Researcher: The target is Stage 0 sporulation protein A from Blautia, or possibly one domain of it: MNTVLLMRKFGITTRYQGYFFLPEAIDLAIKQYGNCMKITKDIYPVISRRYGISTKRIERNIRTVIEKAWENNQALMEEIAGEELTTSPSNGQFIDIVTYWLMEKGGDAYLEESIKDQ

The starting antibody Fv, with each chain numbered sequentially, is: VH: EVQLQQSGAELVRPGASVKLSCTASGFTFTSDYMHWVKQRPEQGLEWIGRINPRNGRTRYAPKFQDKATITADTSSNTAYLQLSSLTSEDTAVYYCTRASIAFTGTFDYWGQGTTLTVSS VL: DIQMTQTTSSLSASLGDRVTISCRASQDIYGNVNWYQQKPDGTVKLLIYYALTLESGVPSRFSGSGSGTDYSLTISNLEQEDIATYFCQQYSTLPYTFGGGTKVEIK

In silico complex, binder last:
Amino acid sequence: MNTVLLMRKFGITTRYQGYFFLPEAIDLAIKQYGNCMKITKDIYPVISRRYGISTKRIERNIRTVIEKAWENNQALMEEIAGEELTTSPSNGQFIDIVTYWLMEKGGDAYLEESIKDQ
Amino acid sequence: EVQLQQSGAELVRPGASVKLSCTASGFTFTSDYMHWVKQRPEQGLEWIGRINPRNGRTRYAPKFQDKATITADTSSNTAYLQLSSLTSEDTAVYYCTRASIAFTGTFDYWGQGTTLTVSS
Amino acid sequence: DIQMTQTTSSLSASLGDRVTISCRASQDIYGNVNWYQQKPDGTVKLLIYYALTLESGVPSRFSGSGSGTDYSLTISNLEQEDIATYFCQQYSTLPYTFGGGTKVEIK
Repeated sequence: MNTVLLMRKFGITTRYQGYFFLPEAIDLAIKQYGNCMKITKDIYPVISRRYGISTKRIERNIRTVIEKAWENNQALMEEIAGEELTTSPSNGQFIDIVTYWLMEKGGDAYLEESIKDQ
Repeated sequence: EVQLQQSGAELVRPGASVKLSCTASGFTFTSDYMHWVKQRPEQGLEWIGRINPRNGRTRYAPKFQDKATITADTSSNTAYLQLSSLTSEDTAVYYCTRASIAFTGTFDYWGQGTTLTVSS
Repeated sequence: DIQMTQTTSSLSASLGDRVTISCRASQDIYGNVNWYQQKPDGTVKLLIYYALTLESGVPSRFSGSGSGTDYSLTISNLEQEDIATYFCQQYSTLPYTFGGGTKVEIK
């Protein structure tokens, strides 16, 4: 599980609802890769229907997880982004960064090698 | 609509090789891993391995490392499973299935299965 | 390798019954479990992923539960089309491994 393992590497646990939402958001972005996609039209409503939770709460829970990930492991977040970051990325920025990393920068292989270390 | 269409049943002799195919439609072939799963009635379901069609990289269960070769052709959206040095233990139904690169190991669509019979 | 054990290989229940299928992992898998339905014709369908999350298009009578090493699939109101074999599968550690399956039949 690539993105769930990534959540664990950021020290994110199941006590955060965003633990469940953020991997699904990234999956939706991957399935739309190369297409024009809007997080408010193409991601939040899909997750909202799946969990029966408002899009505002989906946004908030994802934001909380990304901010926690930033606090826990800024170095990993910068490695994935391929640049230094001065602030925690927005939801859209994080999803774009991770999607590009998985699709173009070998992030999938990186996470797959880490499965053996569990 | 996502579809995984597998090749037809095979009857082969021991010692031969066979190449099974799985053609994908309704999704971006290079955004997902393609996996193969073996099913025998008494041994259940066994994961064989997977390929990332975007870069051709493969991963195998240790049991299948020397038995199976997984390839993909992005021009035809087709994944292949080649099985070598066939024995009666290779008689099974073989499924192709996909997993998002975001959820490797969660098989959300399965092909219809291909029956392989190895007999003399 | 992580062993996935479904101790009940077959069960019979009446229409409308609540059916619970158990699955145990040989070590903690941190919720990294999926549930699949295999119909008698061989068709396989994902029902539940990540222990609790219902796949799109799957009826709400299906639910997952559990943590650590112990996981369950529940059918709250058994229907005729639920005749199938149900498999758990872990994806915490390679190689991915499946439970032996639980066949559900209607009395």

Modeller: All the structures and binding effects here are computed, and none is measured.

Researcher: With H: and L: marking heavy- and light-chain residues, and target residues unprefixed, is H:Arg54→His + H:Ala102→Pro a stronger or weaker binder than the starting template?

Modeller: Much weaker, by prediction, and it cannot be placed reliably. In the template, H:Arg54 in CDR-H2 forms a salt bridge with Glu104, and the backbone of H:Ala102 in CDR-H3 hydrogen-bonds to Thr3. Histidine is shorter and mostly neutral, while proline lacks a backbone NH, so either could be responsible.

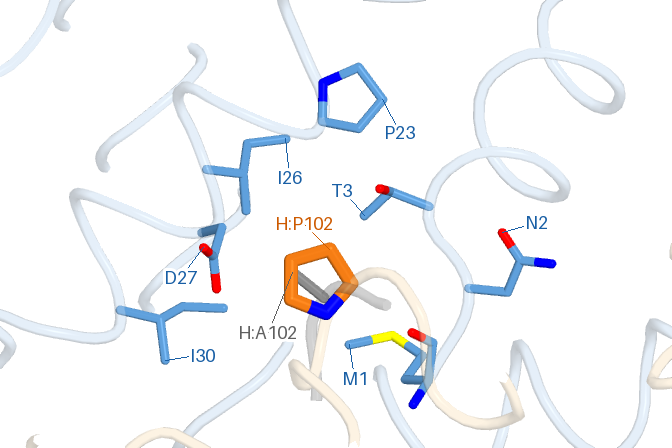
H:Ala102→Pro near Asn2, Thr3 and Asp27, with the old side chain gray, the new one orange and target residues blue. The close-ups each come from a single predicted structure, whose polar contacts are dashed; the text follows the consensus of the predictions, so the two can differ.

Researcher: Suppose H:Ser31→Val + L:Tyr30→Arg were present. Would it become a poorer binder?

Modeller: No, it is predicted to be about as good as before. Both original CDR1 residues only graze the target. Valine now rests against Met103, and the backbone of L:Arg30 hydrogen-bonds to Arg8, but these additions seem to count for little. The template stays.

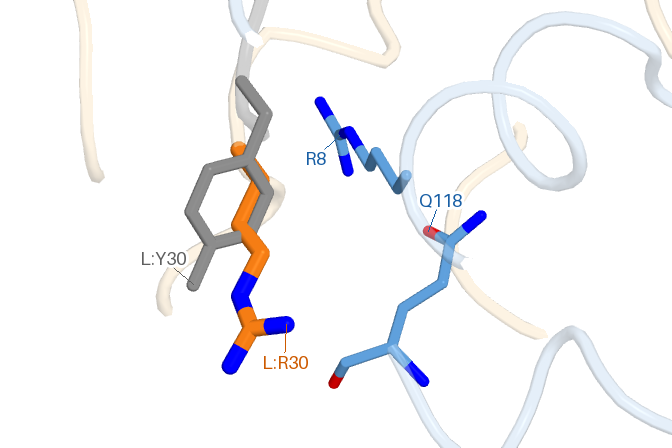
L:Tyr30→Arg near Arg8 and Gln118.

Researcher: What would you expect from H:Ile101→Val + H:Thr104→Ser?

Modeller: Expect stronger binding, so this becomes the template. Both CDR-H3 side chains shrink. Valine keeps the backbone hydrogen bond to Asn2 and settles against hydrophobic Ile30 and Met103. Serine gives up some of threonine's contacts but still bonds to the backbone of Met1 and Asn2. Elsewhere, H:Tyr33 gains a hydrogen bond to Asn2, and H:Arg98 no longer sits close to the like-charged Lys31. The slimmer loop may seat better, though neither swap can claim the credit alone.

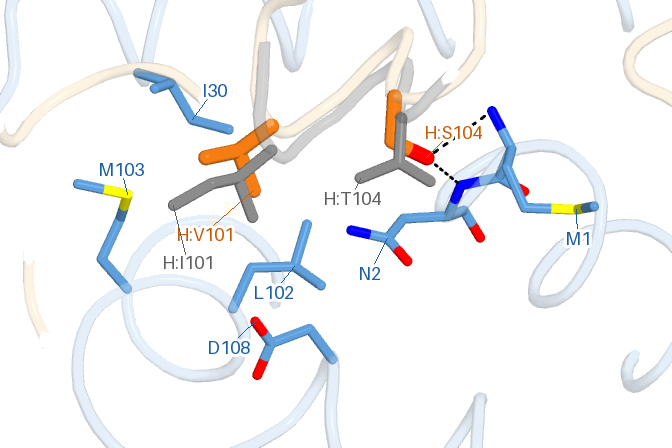
H:Ile101→Val + H:Thr104→Ser among Met1, Asn2, Ile30 and Met103.

Researcher: Can H:Arg57→Glu + H:Arg59→Lys out-bind the new template?

Modeller: No, it falls far short in the prediction. These CDR-H2 arginines lightly touch a helix bearing Asp108 and Glu112. Glutamate brings negative charge toward that acidic surface, which probably repels it. Lysine lies against Glu112 but also near the positive Lys116.

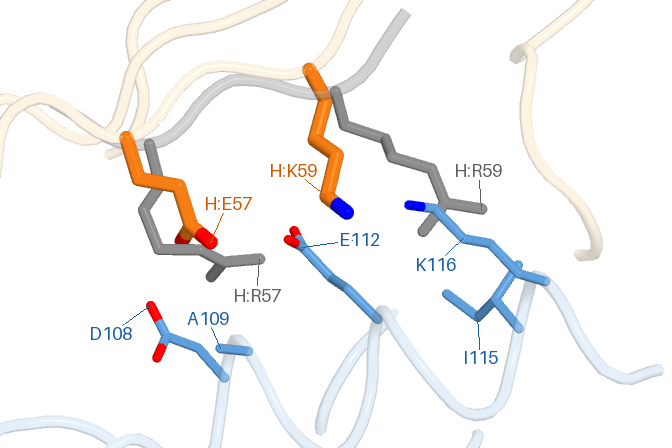
H:Arg57→Glu + H:Arg59→Lys beside Asp108, Glu112 and Lys116.

Researcher: Does H:Ser31→Asn + H:Asp32→Tyr gain affinity?

Modeller: Yes, predicted affinity improves, and both swaps enter the template. Serine only brushed Ile30, and aspartate had no lasting contact. Asparagine's amide now hydrogen-bonds to the backbone of Ile30, Lys31 and Tyr33, where a helix gives way to a loop, and the residue also touches Met103. Tyrosine lies against Lys31, whose long side chain suits an aromatic neighbour. Together they seem to turn CDR-H1 into a real contact surface.

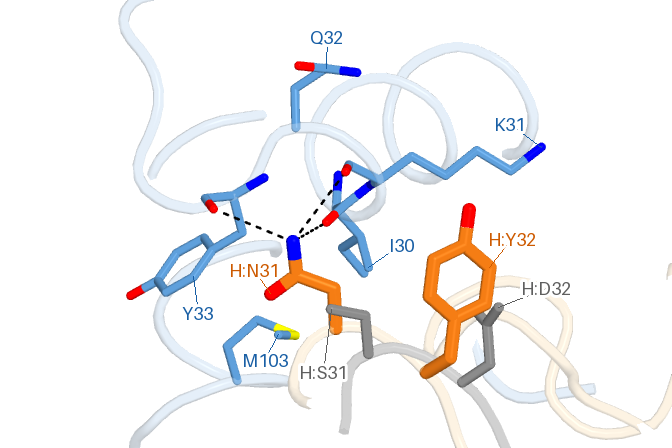
H:Ser31→Asn + H:Asp32→Tyr beside Ile30, Lys31, Tyr33 and Met103.

Researcher: Is H:Ser104→Ile + L:Ser56→Asp stronger or weaker than that?

Modeller: Far weaker, as modelled. Isoleucine touches Asn2 but has no hydroxyl to replace serine's bond to its backbone. Both H:Asn31 and H:Tyr32 lose contacts with Lys31, suggesting that the extra bulk unsettles neighbouring loops. L:Asp56, at a previously idle CDR-L2 position, gains a salt bridge with Arg50, but that does not rescue the pair.

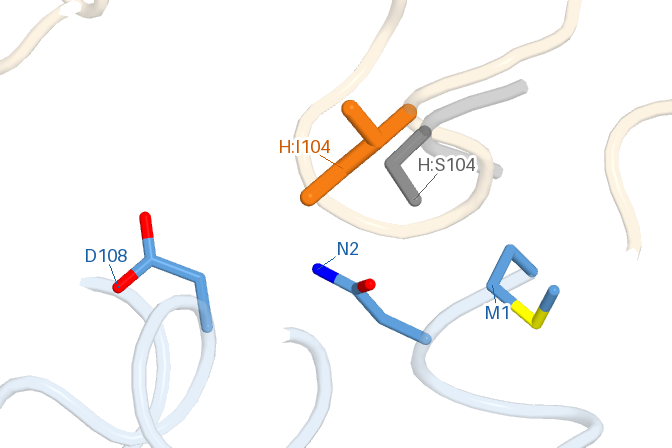
H:Ser104→Ile near Met1, Asn2 and Asp108.

Researcher: Suppose the template carried H:Tyr32→Asp + H:Ser104→Thr. Would binding suffer?

Modeller: Yes, badly, according to the prediction. Both swaps restore starting residues. Aspartate forms a salt bridge with Lys31, but H:Arg98 is again near that lysine and H:Ser100 loses contact with it. Threonine bonds to Met1 through its backbone, while serine's bond to Asn2 disappears. An exposed salt bridge may be worth less than the fit it replaces.

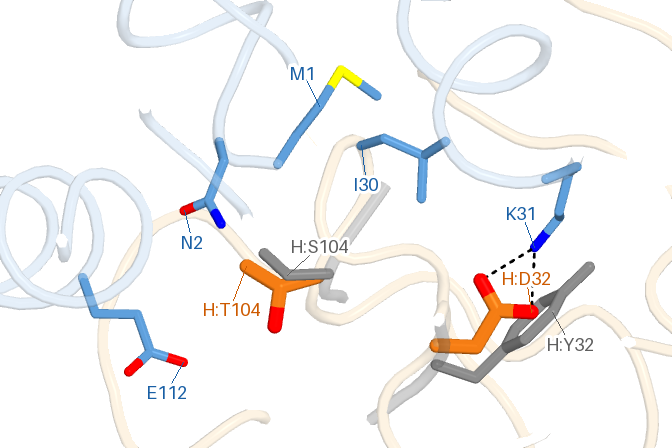
H:Tyr32→Asp + H:Ser104→Thr near Met1, Asn2 and Lys31.

Researcher: What should I expect from H:Asn31→Lys + H:Val101→Ile + H:Ser104→Thr + L:Thr53→Ile?

Modeller: Expect much weaker binding, in a different pose. Lysine leaves asparagine's backbone partners for a salt bridge with Glu104. H:Ile101 and H:Thr104 lose their predecessors' bonds to Asn2, and L:Ile53 in CDR-L2 meets Val46 instead of Tyr51. With the whole antibody repositioned, no single swap can be blamed.

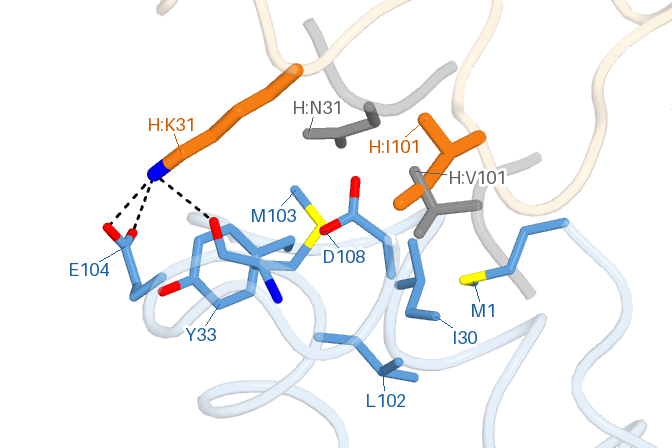
H:Asn31→Lys + H:Val101→Ile near Met1, Met103, Glu104 and Asp108.

Researcher: Can H:Arg54→Val + H:Asp108→Trp beat the template?

Modeller: No, it is predicted to fall far behind, with no dependable placement. Valine cannot reproduce arginine's salt bridge to Glu104 and probably lacks the reach for Tyr33 and Met103. H:Asp108 hardly touches Lys31, but a bulky tryptophan at the base of CDR-H3 could distort the loop.

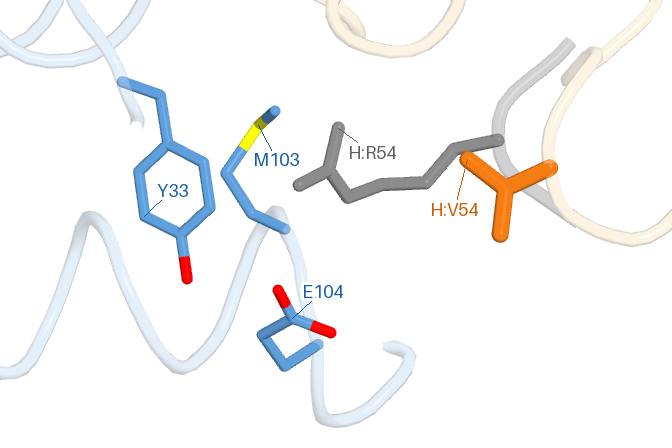
H:Arg54→Val, laid onto the template's pose, near Tyr33, Met103 and Glu104.

Researcher: Would H:Tyr32→Phe + H:Ala102→Val raise affinity?

Modeller: No, computed affinity drops sharply. Phenylalanine keeps the contact with Lys31. Valine touches more of the target, adding Pro23 and Ile30, but loses alanine's backbone hydrogen bonds to Asn2 and Thr3. I suspect the branched side chain holds the backbone away, although the missing tyrosine hydroxyl may also matter.

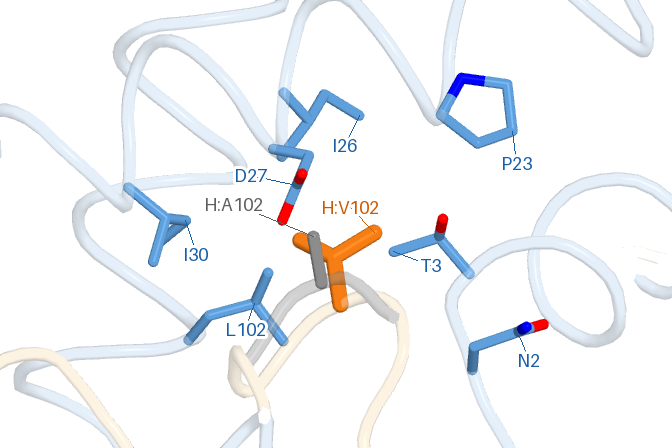
H:Ala102→Val among Asn2, Thr3, Pro23, Ile26, Asp27 and Ile30.

Researcher: Is H:Tyr33→Trp + H:Ser104→Asn the stronger or the weaker binder?

Modeller: Much the weaker, in the prediction. H:Tyr33 in CDR-H1 hydrogen-bonds to both Asn2 and Asp108, whereas tryptophan merely leans on Asp108 and Glu112. Asparagine, though polar, also fails to keep serine's bond to the Asn2 backbone. This region seems to need precisely placed hydroxyls.

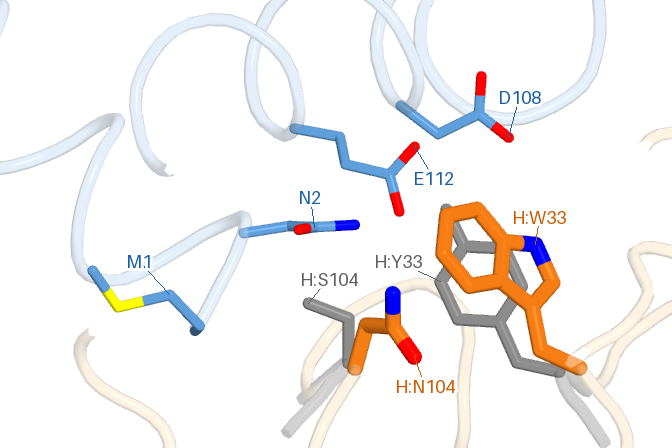
H:Tyr33→Trp + H:Ser104→Asn near Met1, Asn2, Asp108 and Glu112.

Researcher: Suppose we had H:Arg54→His + H:Phe103→Lys + H:Ser104→Phe + L:Thr93→Ser. Would the binder be poorer?

Modeller: Yes, far poorer by prediction, and its position is uncertain. The swaps remove the arginine paired with Glu104, the CDR-H3 ring covering Pro23, Glu24 and Asp27, and the hydroxyl bonded to Asn2. Any of these losses could be costly. L:Thr93 in CDR-L3 only skims the target, making it a less likely cause.

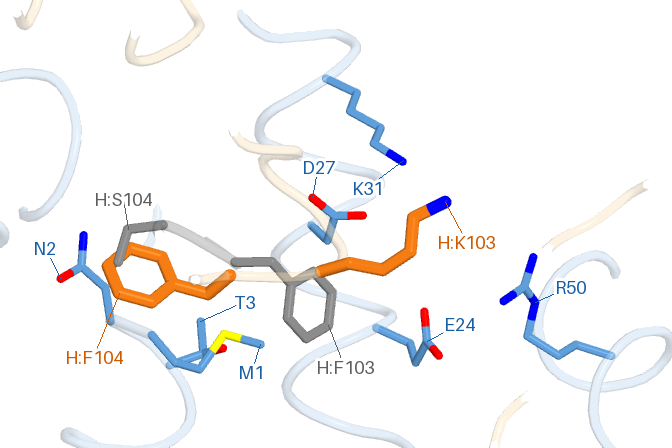
H:Phe103→Lys + H:Ser104→Phe, laid onto the template's pose, near Asn2, Glu24 and Asp27.

Researcher: What would you expect with H:Arg59→Lys + L:Ser92→Thr?

Modeller: Expect roughly unchanged binding, so the template stands. Lysine loses arginine's salt bridge with Glu112 but also its closeness to Lys116, which may even out. In CDR-L3, threonine trades a faint contact with Arg8 for faint ones with Met1 and Ile115. Since H:Lys59 is tolerated here, H:Glu57 looks the likelier cause of the loss in round four.

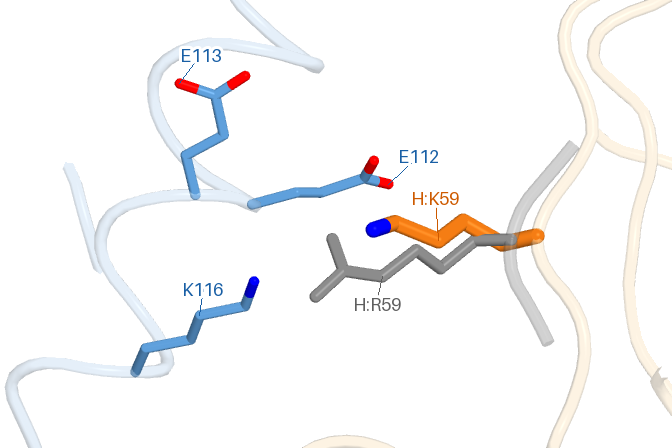
H:Arg59→Lys near Glu112, Glu113 and Lys116.

Researcher: Can H:Tyr33→Arg + L:Leu54→Met outdo the template?

Modeller: No, its modelled binding is far worse. Arginine forms a salt bridge with Asp108 but gives up tyrosine's bond to Asn2, while H:Asn52 and H:Arg57 both lose their hold on Asp108. It may simply displace that aspartate's existing partners. L:Met54 adds a backbone hydrogen bond from CDR-L2 to Arg50, where leucine had no steady contact, but this does not compensate.

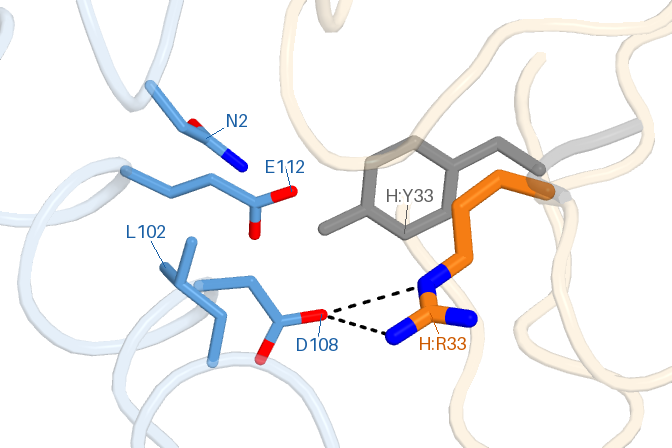
H:Tyr33→Arg near Asn2, Asp108 and Glu112.

Researcher: Is H:Gly105→Gln + L:Asn32→Thr + L:Glu55→Asp + L:Ser56→Asp a gain in affinity?

Modeller: No, it reduces predicted affinity. Glutamine in CDR-H3 bonds to the backbone of Met1, which glycine only grazed, and threonine in CDR-L1 also presses against Met1. L:Asp56 again pairs with Arg50, while position L:55 stays out of contact. However, H:Tyr33 loses its bond to Asn2 and its close fit against Asp108, perhaps because the target's N-terminus is crowded.

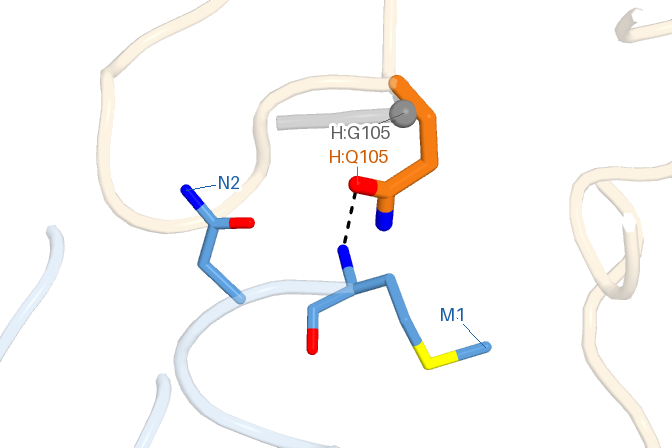
H:Gly105→Gln beside Met1 and Asn2.

Researcher: Is H:Asn31→Lys + L:Thr53→Ile + L:Glu55→Gln + L:Thr93→Ser stronger or weaker?

Modeller: Weaker, the prediction says. Lysine keeps the backbone bonds to Lys31 and Tyr33 but loses Ile30 and Met103, and H:Tyr32 and H:Ser100 slip off Lys31. Isoleucine still touches Tyr51, without threonine's hydrogen bond. The remaining swaps make little or no contact. A positive charge beside the target's Lys31 is a plausible cause, though it is not isolated.

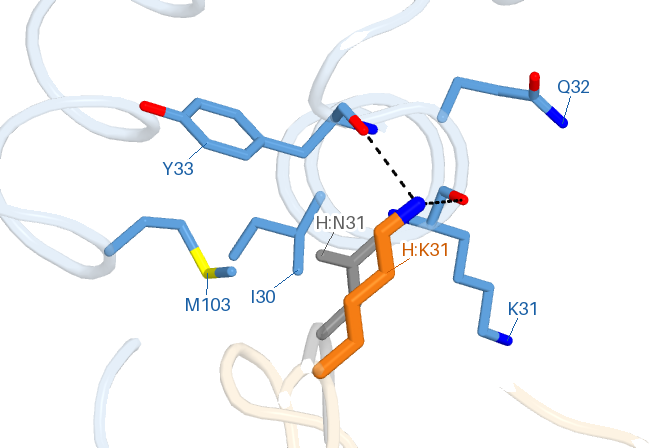
H:Asn31→Lys near Ile30, Lys31, Tyr33 and Met103.

Researcher: Suppose L:Gly31→Phe + L:Leu52→Ala + L:Thr53→Ile + L:Thr93→Ser were present. Would it be a poorer binder?

Modeller: No, it is predicted to be a better one, and it becomes the template. Glycine in CDR-L1 had no steady contact, whereas phenylalanine reaches Thr14 and Phe20, adding nonpolar surface against an aromatic residue. Isoleucine rests on Tyr51, position L:52 stays clear of the target, and L:Ser93 just brushes Met1. The new ring is the likeliest contributor, especially as L:Ile53 and L:Ser93 also appear in the previous round's weaker variant, but it is never tried alone.

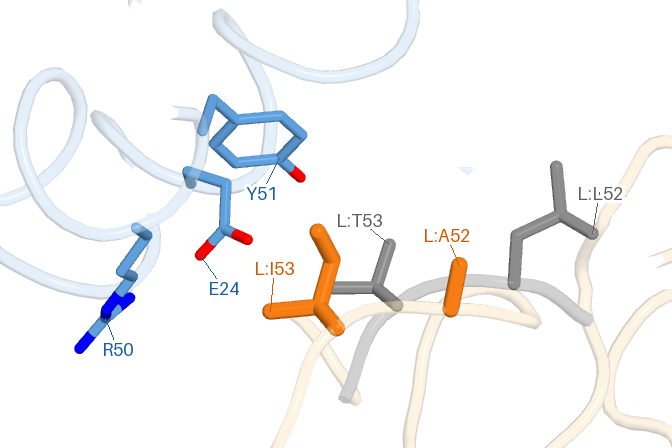
L:Leu52→Ala + L:Thr53→Ile near Glu24, Arg50 and Tyr51.

Researcher: Which design is best overall?

Modeller: That last one, which combines the swaps from rounds three, five and seventeen. It is predicted to bind far better than the start, with a confidently modelled interface. Its sequence is: VH: EVQLQQSGAELVRPGASVKLSCTASGFTFTNYYMHWVKQRPEQGLEWIGRINPRNGRTRYAPKFQDKATITADTSSNTAYLQLSSLTSEDTAVYYCTRASVAFSGTFDYWGQGTTLTVSS VL: DIQMTQTTSSLSASLGDRVTISCRASQDIYFNVNWYQQKPDGTVKLLIYYAAILESGVPSRFSGSGSGTDYSLTISNLEQEDIATYFCQQYSSLPYTFGGGTKVEIK

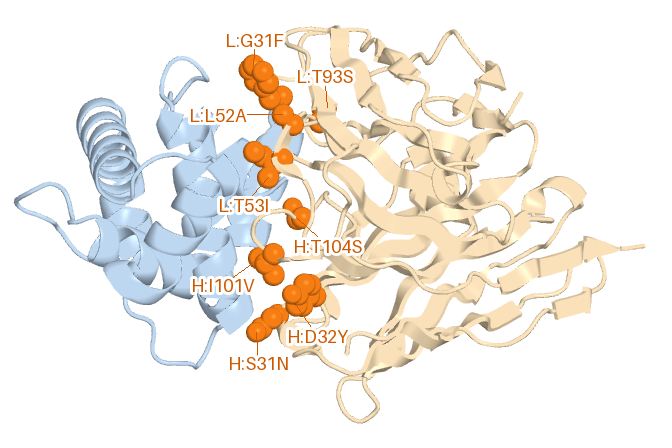
The final complex, with the target pale blue, the binder pale orange and side chains that differ from the start as orange spheres.

Researcher: So what does this target want from a binder?

Modeller: The predictions favor a compact CDR-H3 that hydrogen-bonds to the target's N-terminal residues: valine at H:101, alanine at H:102 and a small hydroxyl at H:104, with H:Phe103 covering Pro23, Glu24 and Asp27. In CDR-H1, they favor an amide at H:31 for the backbone around Ile30, tyrosine at H:32 against Lys31, and H:Tyr33 linking Asn2 to Asp108. The acidic helix suits polar and positive partners, with H:Asn52 at Asp108, H:Arg50 at Glu112 and H:Arg54 at Glu104.

On the light chain, they favor aromatic side chains at L:31 and L:50 against Phe20, and L:Tyr49 bonding to Glu24 and Arg50, while isoleucine is accepted beside Tyr51.

They argue against extra bulk at H:102, H:104 and H:105, lysine at H:31, negative charge at H:57, and replacing H:Tyr33 or H:Arg54, though all this is inferred from combined swaps. Above all, they discourage adding a salt bridge or extra contact at the expense of the hydrogen bonds around Asn2, Thr3 and Asp108.